The target is adipose-secreted signaling protein from Pulicidae, or possibly one domain of it.

Target sequence: MNCKMSEHHVRFDAASASDPTNIEKQISFQKVGPKEILVHLGFLQIDHRYKITFSIPKTVLDIQGLVPDVNKCRSIEYTIMEFVESLNDYKFVLDFKAMCDNVVEEVINLNSSSKCKEVRIILRATVIGKGKGTPMVRKGVKSIEIMDHSESDN

Starting minibinder: PEVFDFRRPDGTTFRARLSPEKADYERAILRLRPGEIQDTIIDGKAYEVRKVGPNRFDAEFLGPAADLNQ

Every structure described here, and every gain, loss or neutral effect, is a computational estimate rather than a measurement.

The first mutant changes I to L at position 29 and V to I at position 52, and is predicted to be neutral. Neither helix position 29 nor strand position 52 holds a steady target contact, before or after. The binder's Y25 trades its contact with target I128 for one with N102 and a hydrogen bond to the V127 backbone. The starting design remains the current lead.

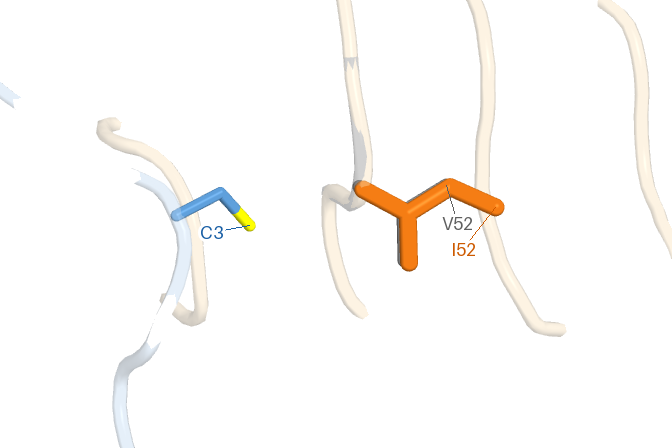
V to I at position 52 near target C3, with the old binder overlaid on the new pose; in close-ups, old side chains are gray, new ones orange and target residues blue. Dashes in these pictures mark polar contacts in a single prediction; the discussion ignores those that don't recur across predictions.

With Y to I at position 25 and T to V at position 40, predicted binding is weaker. The tyrosine lies against target T126 and I128, while the shorter isoleucine meets V103 instead, and the pose shifts. Binder position 40 only grazes target F43 either way, so losing the ring is the likelier cause.

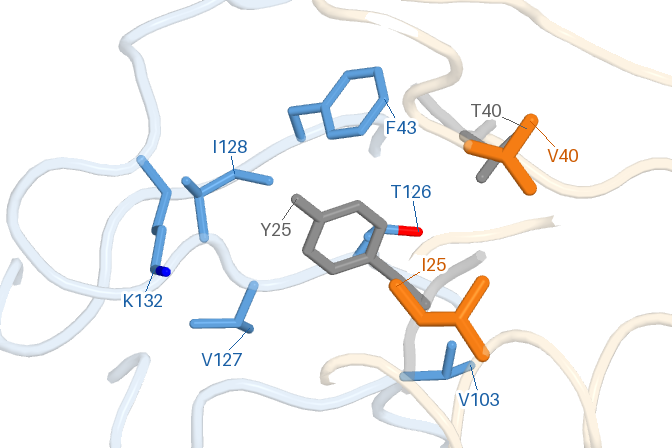
Y to I at position 25 and T to V at position 40, with target F43, V103, T126 and I128.

Changing A to N at position 65 and L to A at position 68 gives a predicted gain. In this binder loop, A65 has no steady partner, but asparagine's amide hydrogen-bonds to the backbone of target K132 and T134 and rests against G133. Position 68 gives up target P135, which the binder's I41 picks up. Polar bonds to an exposed backbone plausibly outweigh the lost leucine contact, and this mutant becomes the current lead.

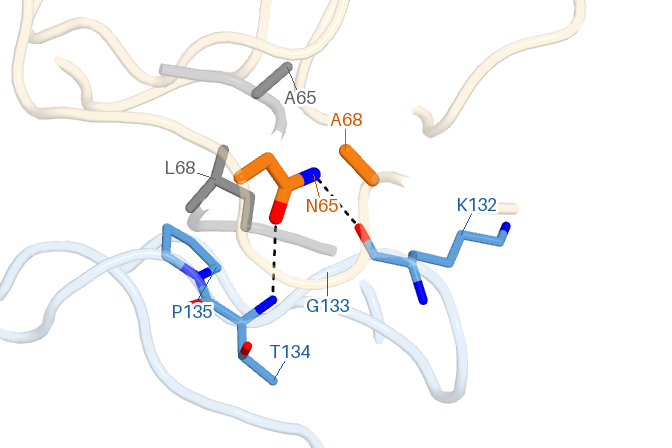
A to N at position 65 and L to A at position 68, beside target K132 to P135.

The modelled interface deteriorates with E to Q at position 36 and E to L at position 48. On the binder's strands, E36 forms a salt bridge with target R124, and E48 with target K25 and R138. The uncharged replacements lose these bridges, and contacts gained elsewhere apparently cannot compensate.

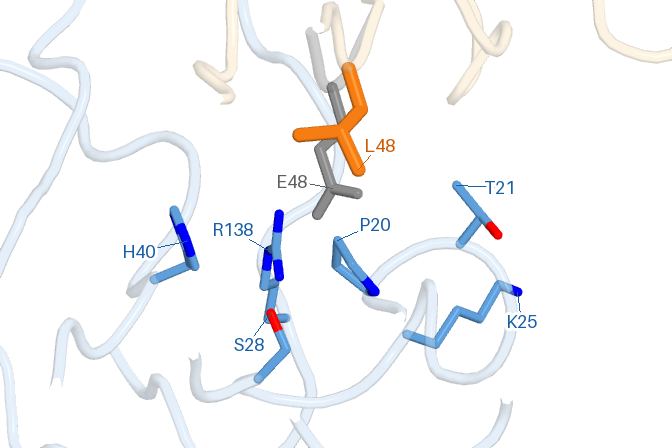
E to L at position 48, with target K25, H40 and R138.

Q to L at position 38, paired with I to F at position 41, underperforms in silico. Binder position 38 keeps its contact with target V103. The phenylalanine retains target F43 and P135 and adds I128 and K132, while the binder's Y25 loses I128. The ring may crowd the tyrosine, though the contacts give no clear explanation.

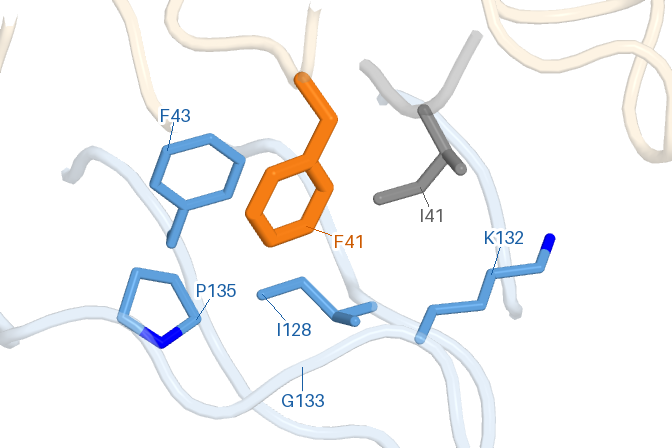
I to F at position 41, among target F43, I128, K132 and P135.

Substituting Y to K at position 25 and D to L at position 67 leaves predicted binding about the same. The lysine gives up the tyrosine's contacts with target T126 and I128, but forms a salt bridge with D101, lies along N102 and V103, and hydrogen-bonds to the V127 backbone. A long chain with a positive tip seems a workable alternative here. Loop position 67 stays marginal, and neither substitution is kept.

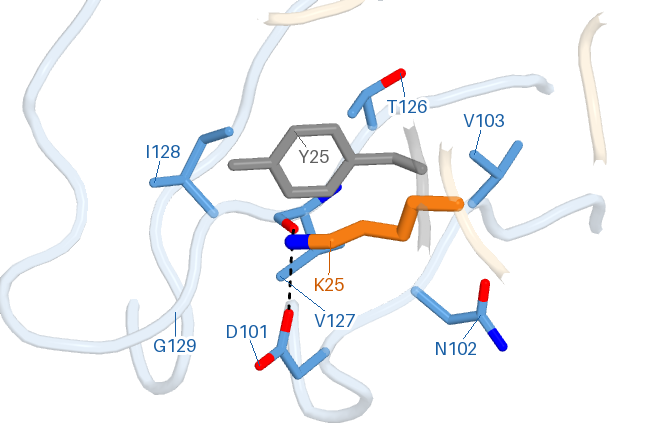
Y to K at position 25, with target D101, N102, V103 and V127.

The combination of K to N at position 22 and I to L at position 29 is predicted to be beneficial. The new asparagine, in a loop, just brushes target K132, and removing a positive charge nearby may help. L29 has no steady contact, but the binder's Y25 gains target N102 and the V127 backbone, as in the earlier mutant carrying L29, while I41 loses P135. Neither substitution can claim sole credit, and both join the current lead.

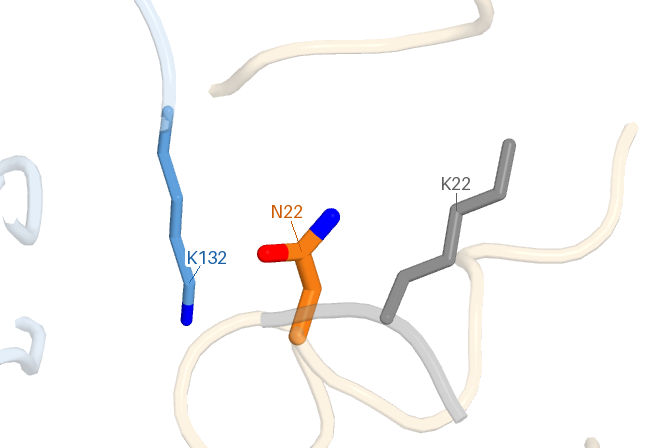
K to N at position 22, near target K132.

A predicted loss follows from E to R at position 48 and N to K at position 69. Reversing the charge at 48 removes the salt bridges to target K25 and R138 and sets a positive side chain near R138. Loop position 69 has no steady contact either way, so the reversal is the probable cause.

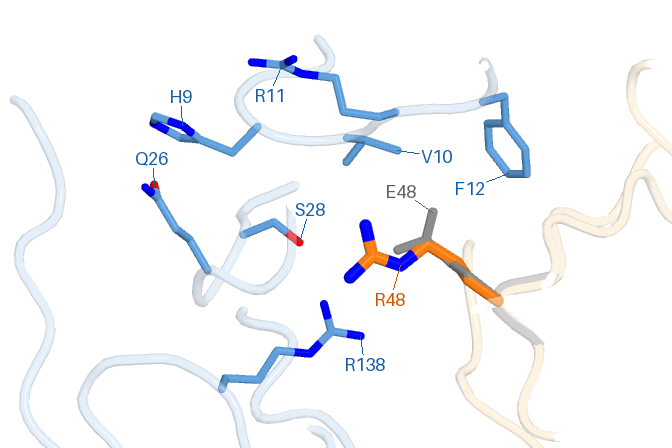
E to R at position 48, with target Q26, S28 and R138 and the old binder overlaid on the new pose.

Predicted binding is much weaker with Y to T at position 25 and A to Y at position 46. Threonine keeps none of the tyrosine's contacts with target N102, V103 and T126 to I128. The new Y46 retains target F43 and reaches P135 and the T134 backbone, but the binder's A66 loses its hydrogen bonds to T134, and N65 loses G133. Both the vacated helix site and added bulk beside the loop could contribute.

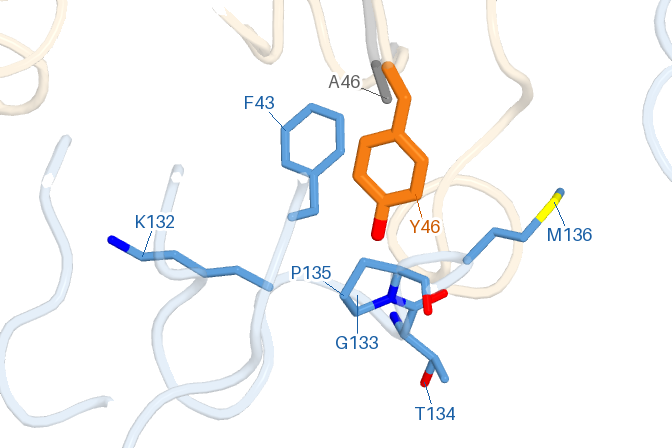
A to Y at position 46, with target F43, T134 and P135 and the old binder overlaid on the new pose.

D to F at position 39 together with I to V at position 41 is predicted to be strongly deleterious. In the current lead, D39 sits against target G42 and F43, hydrogen-bonds through its backbone to T126 and forms a salt bridge with R138, while I41 also touches F43. The mutant cannot be placed reliably, so its contacts are unknown. A large, uncharged ring may simply not suit the aspartate's site.

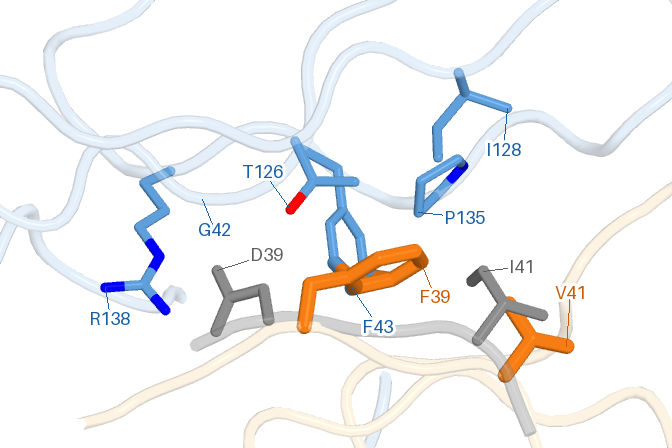
D to F at position 39 and I to V at position 41, with target G42, F43, T126 and R138.

On its own, D to Q at position 43 outperforms the current lead in silico. This binder loop position has no steady target contact with either residue, so the contacts do not explain the gain. The substitution is carried forward.

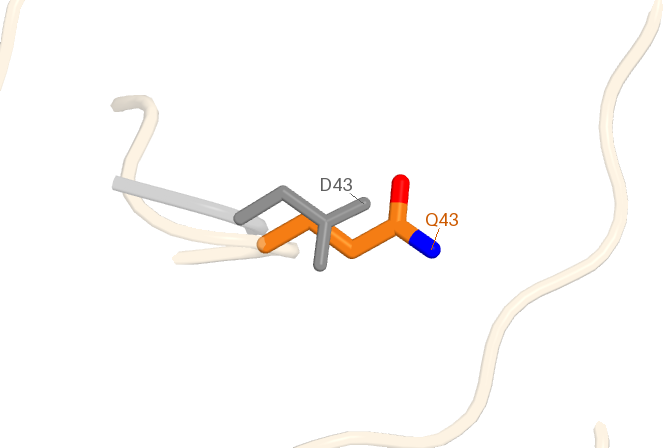
D to Q at position 43, with no target residue close enough to draw.

The single substitution D to R at position 39 brings a large predicted loss. The aspartate's contacts with target G42, F43, T126 and R138 vanish, and the binder adopts a different pose, with the arginine against target M136. This isolates the importance of position 39, where a short acid probably suits both the space and the charge of R138.

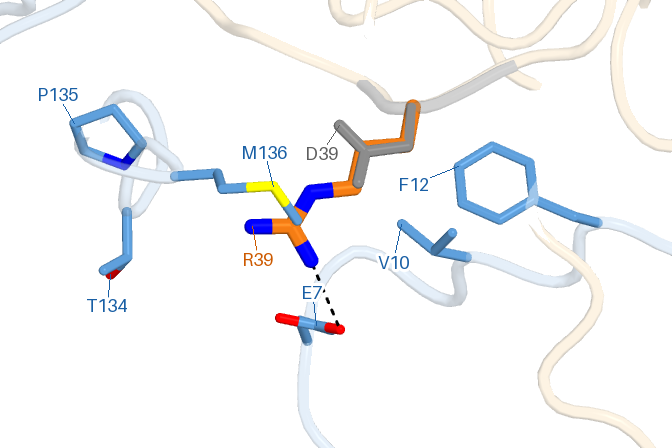
D to R at position 39, with target T134, P135 and M136 and the old binder overlaid on the new pose.

With E to Q at position 21 and V to I at position 52, the modelled interface improves. Loop position 21 keeps its backbone hydrogen bond to target K132, and the glutamine now also nestles against that lysine. I52 still has no steady contact. The closer fit may explain the gain, although the substitutions are not separated, and both enter the current lead.

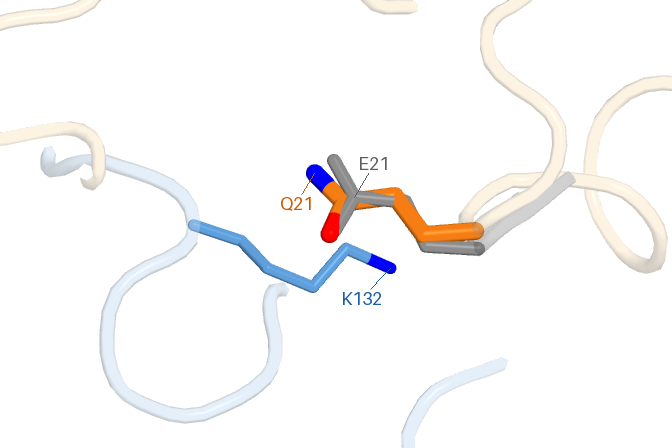
E to Q at position 21, beside target K132.

Next come I to V at position 37 and D to E at position 67, for a predicted loss. Valine preserves the strand's backbone hydrogen bonds to target Q30 and R124 and its contact with H40, but no longer lies against Q30. Position 67 only skims the target either way, which points tentatively to the shorter side chain at 37.

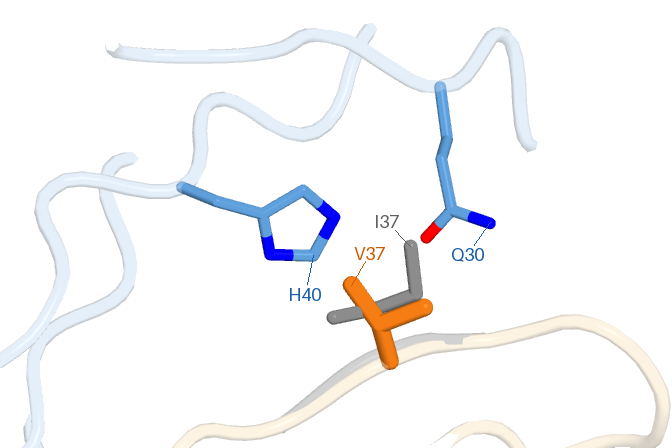
I to V at position 37, with target Q30 and H40.

T to Y at position 40 with N to S at position 65 underperforms by a wide margin in silico. Binder position 40 still only grazes target F43. Serine touches target P135 but loses the asparagine's bonds to the K132 and T134 backbone and its contact with G133. The binder's Q21 also lets go of K132, and Y25 of I128, suggesting that N65 steadies this whole region.

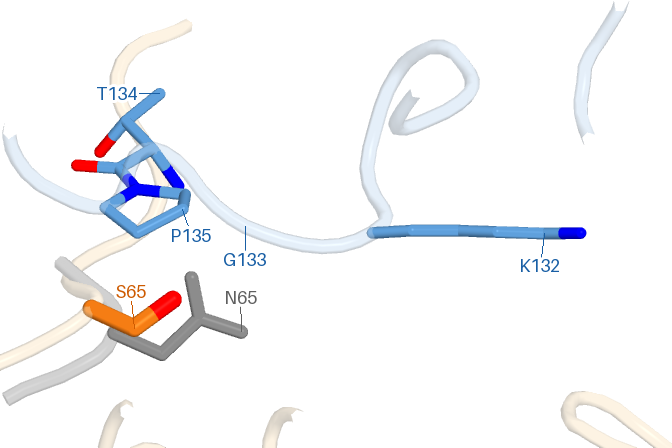
N to S at position 65, with target K132 to P135.

Predicted binding weakens with Y to E at position 25 and I to L at position 37. By now the tyrosine also hydrogen-bonds to target D101, and glutamate keeps only T126 of its partners. An acid is probably unwelcome near D101. Leucine preserves the contacts of I37, while the binder's N22 loses a hydrogen bond to target K132.

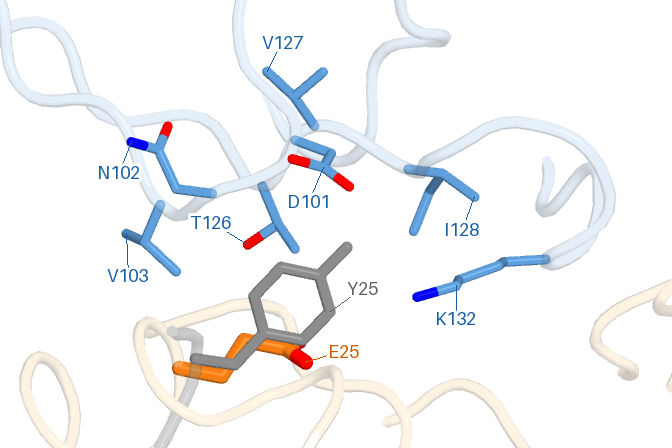
Y to E at position 25, with target D101 to V103 and T126 to I128.

The pair E to L at position 48 and L to V at position 62 is predicted to be severely deleterious. E48 bridges to target K25 and R138, whereas L62, on another strand, lightly touches K25 and F43. No trustworthy pose emerges for the mutant. Losing the acid fits the other results at 48, though the valine may add to the damage.

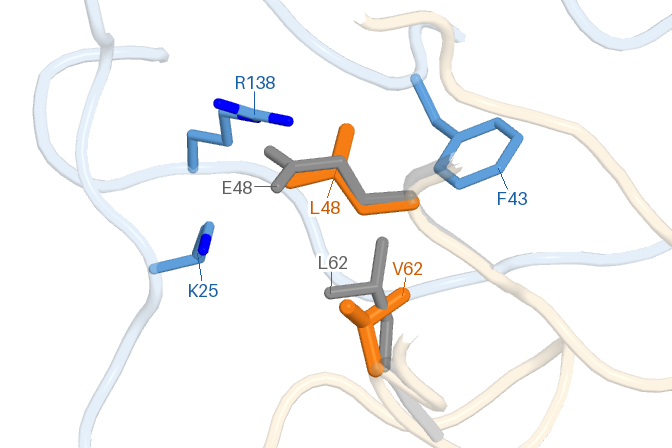
E to L at position 48 and L to V at position 62, laid onto the earlier pose beside target K25, F43 and R138.

The best design overall carries Q21, N22, L29, Q43, I52, N65 and A68. It far outperforms the start in silico, and its interface is predicted with confidence.

Final sequence: PEVFDFRRPDGTTFRARLSPQNADYERALLRLRPGEIQDTIIQGKAYEVRKIGPNRFDAEFLGPNADANQ

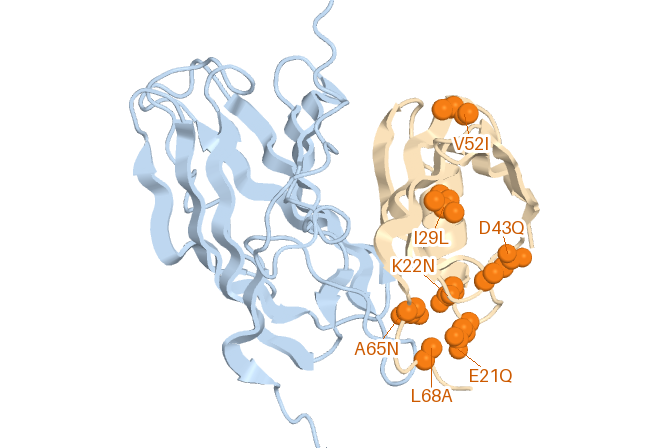
The final complex, with the target pale blue, the binder pale orange and side chains that differ from the start as orange spheres.

The predictions favor a binder strand, positions 35 to 39, whose backbone hydrogen-bonds to target Q30, R124 and T126, with acids facing the target's positive charges. D39 pairs with target R138, E48 with K25 and R138, E36 with R124, and E60 with K25. The evidence is cleanest for D39, though every mutant lacking E48 also fares worse.

They also favor isoleucine at binder position 37, against target Q30 and H40, and modest nonpolar side chains, I41 and A46, against target F43. Position 25 appears to need a long side chain with a hydrogen-bond donor at its tip: tyrosine, or perhaps lysine. The target's K132 to T134 loop suits amides at binder positions 21, 22 and especially 65.

The modelled results argue against positive or hydrophobic replacements at 39 and 48, short or acidic residues at 25, shortening 37 or 65, and aromatic bulk at 41 or 46. Most of these warnings come from paired substitutions, so they remain inferences.